Engineer: The target is a cytoplasmic protein: MRDNDPLVTNPELYTLIFENDRVRVLRYLDHPGDRTAPHSHPDSVMVTLSDFTRRITAGEREVEVDLPAGQARWVAAQQHAGENIGTSRTHSIFIELKEPQPAHLTTPIDTIGPTSH
The starting antibody Fv, numbered sequentially along each chain: VH: DVQLQESGPSLVKPSQTLSLTCSVTGDSITRLRWSWIRKFPGNRLEYMGYVGRRGNTYYNPSLKSRISITRDTSKNQYYLDLNSVTTEDTATYYCANLNLDYWGQGTLVTVSA VL: DIVLTQSPATLSVTPGNSVSLSCRASQSIEDLLHWYQQKSHESPRLLIKFANLLQSGIPSRFSGSGSGTDFTLSINSVETEDFGMYFCQQDDSAPKTFGGGTKLEIK

Predicted structure:
Amino acid sequence: MRDNDPLVTNPELYTLIFENDRVRVLRYLDHPGDRTAPHSHPDSVMVTLSDFTRRITAGEREVEVDLPAGQARWVAAQQHAGENIGTSRTHSIFIELKEPQPAHLTTPIDTIGPTSH
Amino acid sequence: DVQLQESGPSLVKPSQTLSLTCSVTGDSITRLRWSWIRKFPGNRLEYMGYVGRRGNTYYNPSLKSRISITRDTSKNQYYLDLNSVTTEDTATYYCANLNLDYWGQGTLVTVSA
Amino acid sequence: DIVLTQSPATLSVTPGNSVSLSCRASQSIEDLLHWYQQKSHESPRLLIKFANLLQSGIPSRFSGSGSGTDFTLSINSVETEDFGMYFCQQDDSAPKTFGGGTKLEIK
Repeated sequence: MRDNDPLVTNPELYTLIFENDRVRVLRYLDHPGDRTAPHSHPDSVMVTLSDFTRRITAGEREVEVDLPAGQARWVAAQQHAGENIGTSRTHSIFIELKEPQPAHLTTPIDTIGPTSH
Repeated sequence: DVQLQESGPSLVKPSQTLSLTCSVTGDSITRLRWSWIRKFPGNRLEYMGYVGRRGNTYYNPSLKSRISITRDTSKNQYYLDLNSVTTEDTATYYCANLNLDYWGQGTLVTVSA
Repeated sequence: DIVLTQSPATLSVTPGNSVSLSCRASQSIEDLLHWYQQKSHESPRLLIKFANLLQSGIPSRFSGSGSGTDFTLSINSVETEDFGMYFCQQDDSAPKTFGGGTKLEIK
């Protein structure tokens, strides 16, 4: 059990849906004004189930993310915290990958969250 | 394991303030958000509100002018104050975490002249 | 507030038979519906989250289904320990609200 695991750091907001040898699938649910403690995700696909607006921070960097329901987005491995700054709930599914990151990626992928370039 | 225990008077007179304490053991109350719920005679449940990690609160609009939920992190306790009670506030009062998966045993409070 | 209507109010069953309990929401709440059991003189016990996610330690004879406005809790082969009150609760909109309950009793 890792200290920065979302299920440990944010047990009110993340719920385990299922887990196998290849993926772990989490539900994330919050309401306006909710904030997470800092936590880590591996490379993940996030599927949005609601429209939402969030402030996502990593260290001193932050971005604001405004997404409609029904999207699938890449979340590169990162440690971050988030706040619901919108007027509706944040409801999403994270599909966390257990395979290691490839040494090189040949195709750029846009990611959710602050980037370092 | 997290355990919750309600305490306070079982009888309160109309127009007084109902004050209850929830004692939490097995974890620090600063890690989660903490709720009050009540169950009226006839099995109707009402979510009353919560106190959050930074001391921020949410109150059910039906109770907004009468309810206060506070906490004392040094005692690992949180509190319900319900002002200006009437006989219609007679209920079993529960403390619980925000997601309602840990509940106290409940305490019956009767409001009677 | 979102109103949850549970039916029937009372359900009498012989142990060994299967039952279904209904919860209907006044507007769509997607799958944000949870089920609780409460026996006499006990606190509510969470059975199912998010309409169909069975909680750890809950017997597999319990299951849930539905989305939107219509939800069902099913108990396959009711056991004597299952008698008591059952409540649904929604988490879509504040305040959290509960159904009026279904009493499951021995026939």

Analyst: Every structure and effect on binding here comes from computation, not experiment.

Engineer: Tag heavy L32→K with light D92→N: better, worse or tie? The CDR-H1 leucine rests against target P11 and E12; the CDR-L3 aspartate salt-bridges target R89.

Analyst: Predicted worse. Lysine loses P11, asparagine only hydrogen-bonds R89, and heavy R31 releases target V8. The reduced packing may contribute.

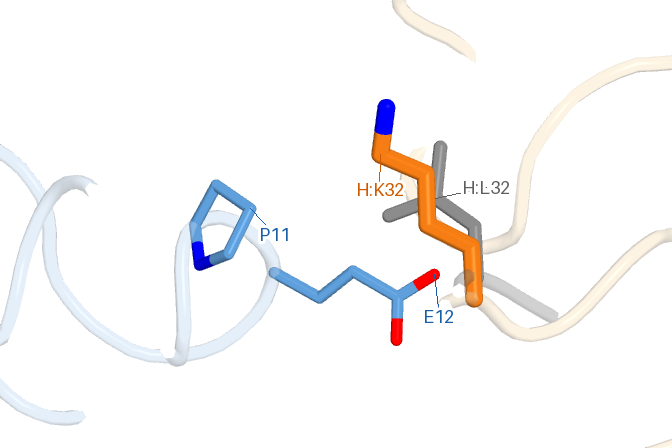
Heavy L32→K beside P11 and E12, with old side chains gray, new ones orange and target residues blue. Here and below, any dashes link polar atoms that lie close in one sampled model; a bond that most other predictions lack is treated as absent in the text.

Engineer: Do heavy R31→K and light L53→I weaken the interaction? The arginine hydrogen-bonds target V8's backbone; the CDR-L2 leucine grazes target T15, L16 and I17.

Analyst: No, predicted binding is essentially unaffected. Neither replacement holds a contact, suggesting the originals contribute little.

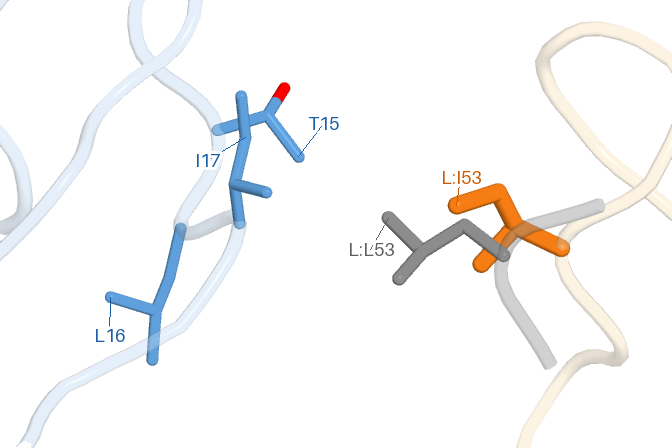
Light L53→I near target T15, L16 and I17.

Engineer: Heavy R33→Y with light D92→I: gain, loss or wash? The arginine pairs with target E12 and D34, the aspartate with target R89.

Analyst: A predicted wash. Tyrosine keeps a backbone hydrogen bond to E12, packs against both acids and hydrogen-bonds D34. Isoleucine only skims R89, and light E30 loses its bridge there. New contacts, including heavy R53 to target N10, may compensate.

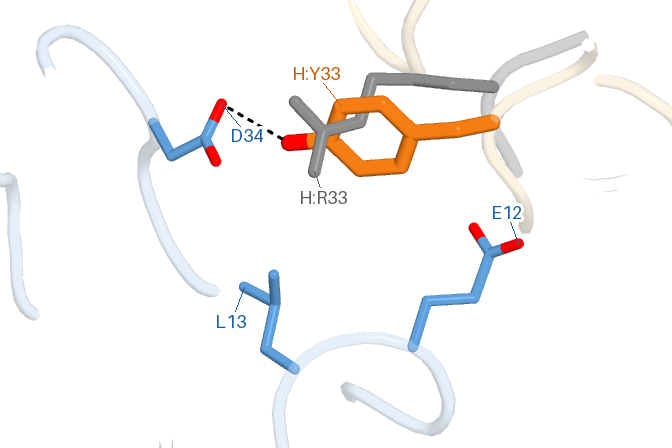
Heavy R33→Y with target E12, L13 and D34.

Engineer: Is binding lower or higher after heavy R54→D and light F50→Q? The CDR-H2 arginine sits near like-charged target R35; the CDR-L2 phenylalanine covers target T15, R27 and L29.

Analyst: Lower, in the prediction, with no reliable pose. Losing the ring over those strand residues plausibly outweighs any relief of repulsion.

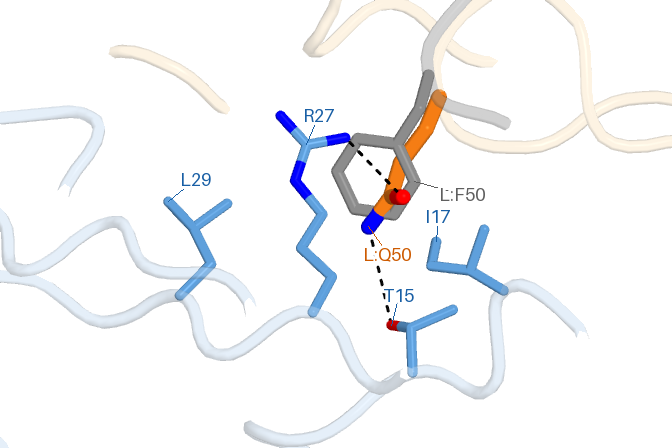
Light F50→Q by target T15, I17, R27 and L29.

Engineer: How would you tag light F50→W with light D91→S? The ring covers that same patch; the aspartate brushes target L29 and H31.

Analyst: Worse, as modelled. Tryptophan keeps T15 and R27, but neither replacement reaches L29, and light L32 leaves target R89. A larger ring may fit less well.

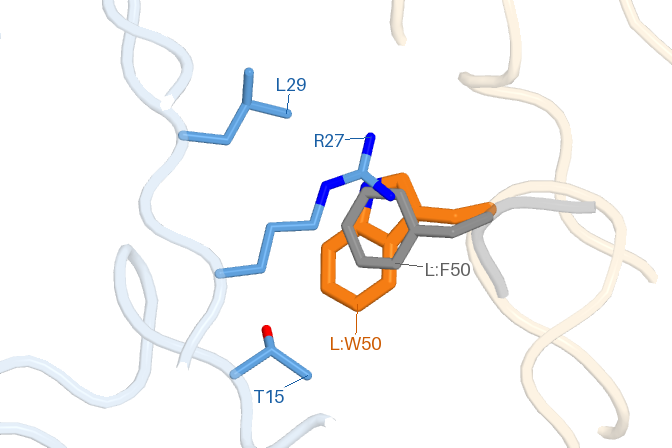
Light F50→W against target T15, R27 and L29.

Engineer: Do light E30→D and A94→R weaken binding? The CDR-L1 glutamate bridges target R89; the CDR-L3 alanine has no stable contact.

Analyst: No, the predicted interaction tightens greatly, making this the parent. Aspartate keeps the bridge. Arginine lies against target H31, hydrogen-bonds P32's backbone and pairs with D34, while light L32 gains target H91. Reaching that acidic loop probably helps, though the changes come together.

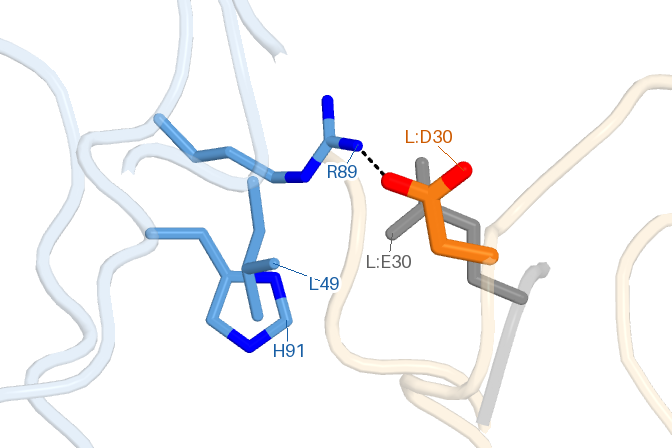
Light E30→D near target L49, R89 and H91.

Engineer: Gain, loss or wash for heavy L98→Y with light D31→T? The CDR-H3 leucine contacts target E12; the aspartate bridges target R27.

Analyst: A predicted gain, and the new parent. Yet tyrosine just brushes target E12 and H31, threonine grazes R27 and H91, and heavy N99 loses a hydrogen bond. The contacts don't explain it.

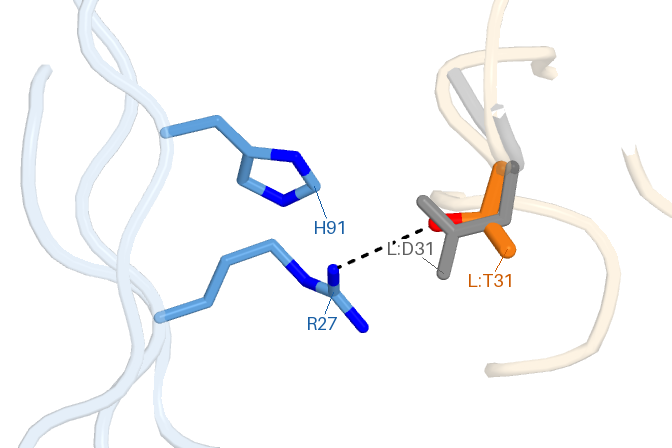
Light D31→T beside target R27 and H91.

Engineer: Lower or higher with heavy L32→I and Y98→E plus light F50→R and L53→I? The heavy pair touch target E12, Y98 only faintly; F50 covers its patch, with L53 at the fringe.

Analyst: Predicted far lower, without a dependable pose. Glutamate near target E12 and arginine near target R27 could both be repelled.

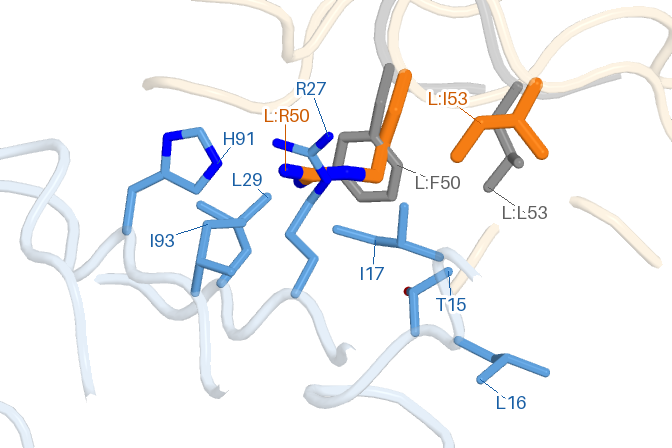
Light F50→R and L53→I, laid onto the parent's pose, with target T15, L16, I17, R27, L29, H91 and I93.

Engineer: Tag heavy R33→N, Y98→K and N99→L with light D30→W. The heavy residues surround target E12, R33 also bridging D34; light D30 bonds to target R89 and H91.

Analyst: Much worse, by prediction. All three heavy replacements contact E12, and lysine bridges D34, but tryptophan merely leans on H91. Losing the original salt bridges on both sides may outweigh the additions.

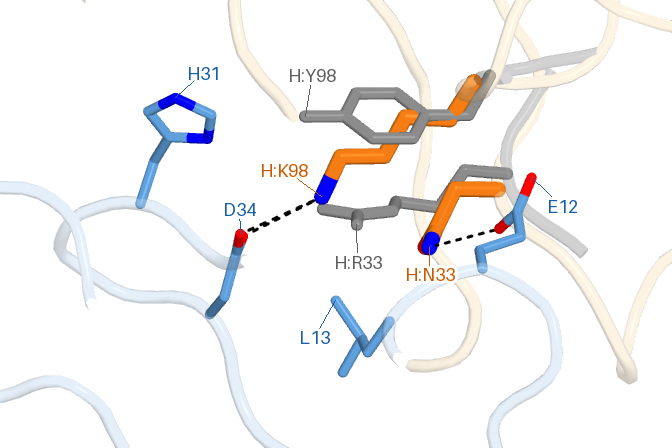
Heavy R33→N and Y98→K with target E12, L13, H31 and D34.

Engineer: Do heavy N99→H and light L53→V, D91→N and D92→E weaken things? N99 contacts target E12 and L53 skims T15. Both aspartates hydrogen-bond target H31 through their backbones; D91 also touches L29, and D92 bridges R89.

Analyst: Yes, predicted binding weakens sharply. Most contacts survive and histidine adds a hydrogen bond, though asparagine leaves L29 and light F50 leaves T15. That hardly explains so large a drop.

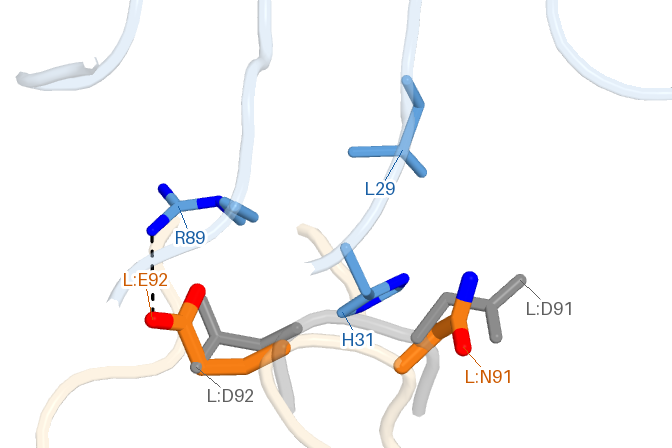
Light D92→E and D91→N by target L29, H31 and R89.

Engineer: Quick check on light T31→D and D92→S: gain, loss or wash? Threonine grazes target R27 and H91; aspartate holds target H31 and R89.

Analyst: A computed wash. The R27 bridge returns, while serine hydrogen-bonds H31 and R89, and light F50 slips off target L29. These shifts may cancel.

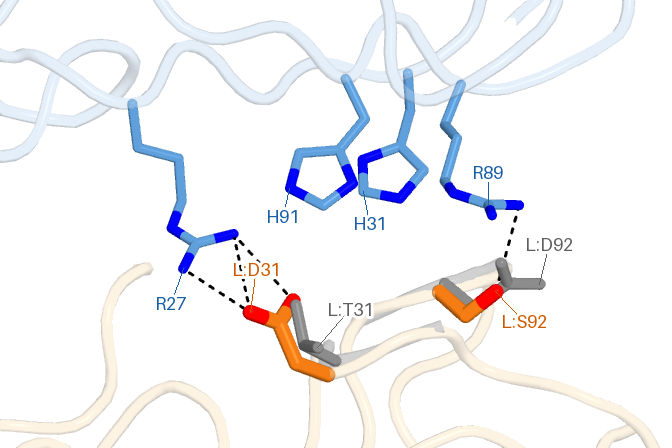
Light D92→S and T31→D with target R27, H31, R89 and H91.

Engineer: Is binding lower or higher with heavy R53→K and N99→L plus light F50→K and D91→Y? The originals respectively contact the target at T9's backbone, E12, the strand patch, and L29 with H31.

Analyst: Expected to be far lower, and no trustworthy pose emerges. Replacing the ring with a positive charge beside target R27 is one suspect among four.

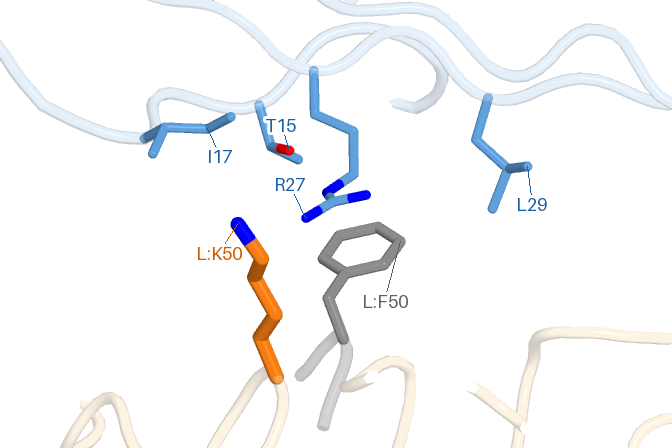
Light F50→K near target T15, I17, R27 and L29.

Engineer: Better, worse or tie for light T31→Y and R94→L? Threonine skims target R27 and H91; arginine engages target H31, P32 and D34.

Analyst: Far worse in the model. Tyrosine finds no lasting contact, and leucine keeps only H31. Lost polar bonds, poorly accommodated bulk, or both could be responsible.

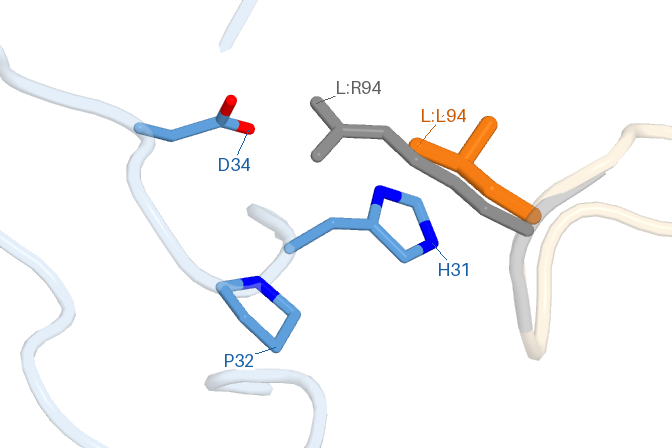
Light R94→L beside target H31, P32 and D34.

Engineer: Do light L32→I, L53→M, D92→S and S93→E weaken binding? L32 nestles against target L29, R89 and H91; L53 grazes T15; D92 holds H31 and R89; S93 brushes H31.

Analyst: No, predicted binding tightens, and this becomes the parent. Isoleucine keeps all three partners, methionine settles onto T15, serine hydrogen-bonds R89, and glutamate stays peripheral. Fuller packing across the strands may help.

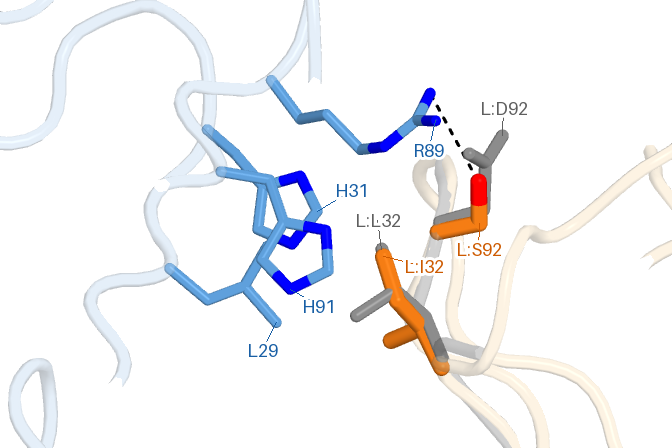
Light L32→I and D92→S with target L29, H31, R89 and H91.

Engineer: Gain, loss or wash for light T31→D with R94→A? Threonine still grazes target R27 and H91, and arginine grips target H31, P32 and D34.

Analyst: A wash, as predicted here. Alanine only brushes H31, but the R27 bridge returns and light D30 engages H91, perhaps compensating. So the arginine seems dispensable in this setting.

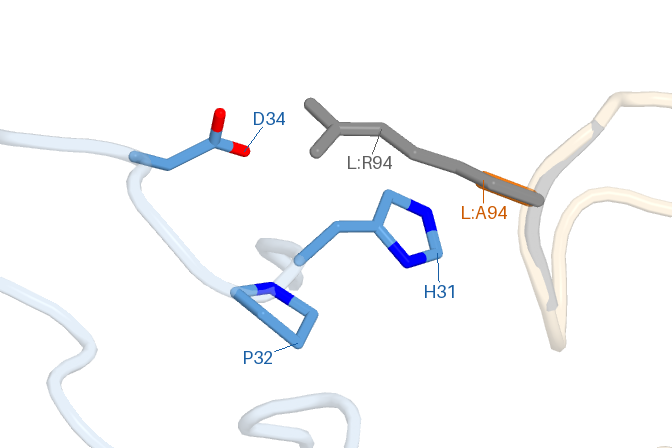
Light R94→A near target H31, P32 and D34.

Engineer: Lower or higher after heavy R53→S and R54→Q? R53 hydrogen-bonds target T9's backbone; R54 lies against target R35.

Analyst: Neither; predicted binding is essentially the same. Both contacts vanish, suggesting this edge matters little or that relieved repulsion offsets the loss.

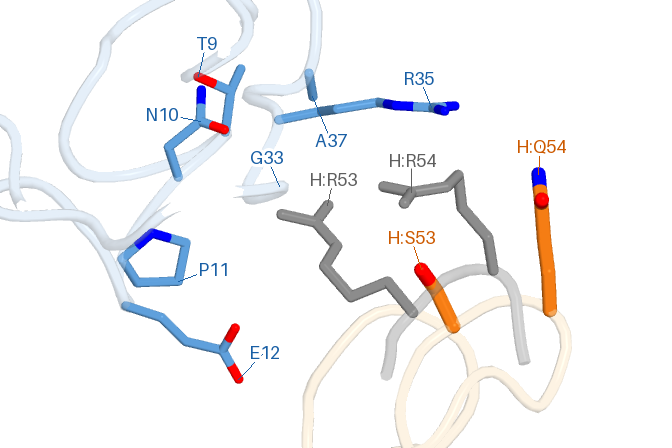
Heavy R53→S and R54→Q by target T9, N10, P11, E12, G33, R35 and A37.

Engineer: Which design comes out best?

Analyst: The parent carrying heavy L98→Y and light E30→D, D31→T, L32→I, L53→M, D92→S, S93→E and A94→R. It is predicted to bind far better than the start, with a confidently modelled interface.

Its sequence is: VH: DVQLQESGPSLVKPSQTLSLTCSVTGDSITRLRWSWIRKFPGNRLEYMGYVGRRGNTYYNPSLKSRISITRDTSKNQYYLDLNSVTTEDTATYYCANYNLDYWGQGTLVTVSA VL: DIVLTQSPATLSVTPGNSVSLSCRASQSIDTILHWYQQKSHESPRLLIKFANMLQSGIPSRFSGSGSGTDFTLSINSVETEDFGMYFCQQDSERPKTFGGGTKLEIK

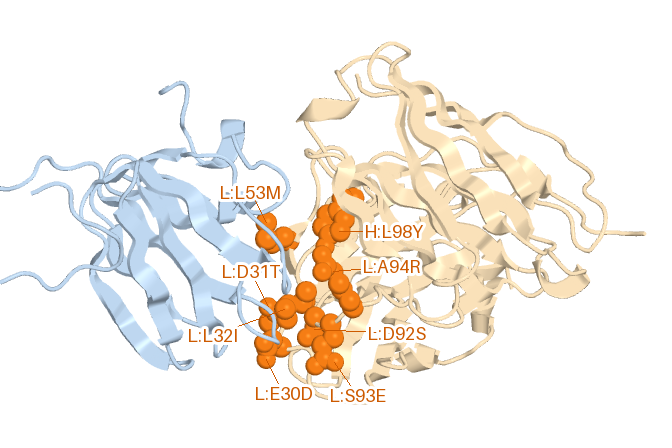
The whole final complex, target pale blue and binder pale orange, with changed side chains as orange spheres.

Engineer: What does this target want from a binder?

Analyst: The predictions favor nonpolar packing across its strands: phenylalanine at light 50 over target T15, R27 and L29, flanked by aliphatic light 32 and methionine at light 53. Around target R89, they favor a short acid at light 30, while light 92 can be a small hydrogen-bonder.

On the acidic side, heavy L32, R33, Y98 and N99 surround target E12. Arginines at heavy 33 and light 94 suit target D34, although each is replaceable alongside another change. Heavy 31, 53 and 54 look tolerant.

Avoid replacing light F50 or D91, since every such variant fares worse. Be wary too of lysine at heavy 32, changes at heavy 99, and bulky aromatics at light 30 or 31. These changes all come in combinations, so individual blame remains an inference.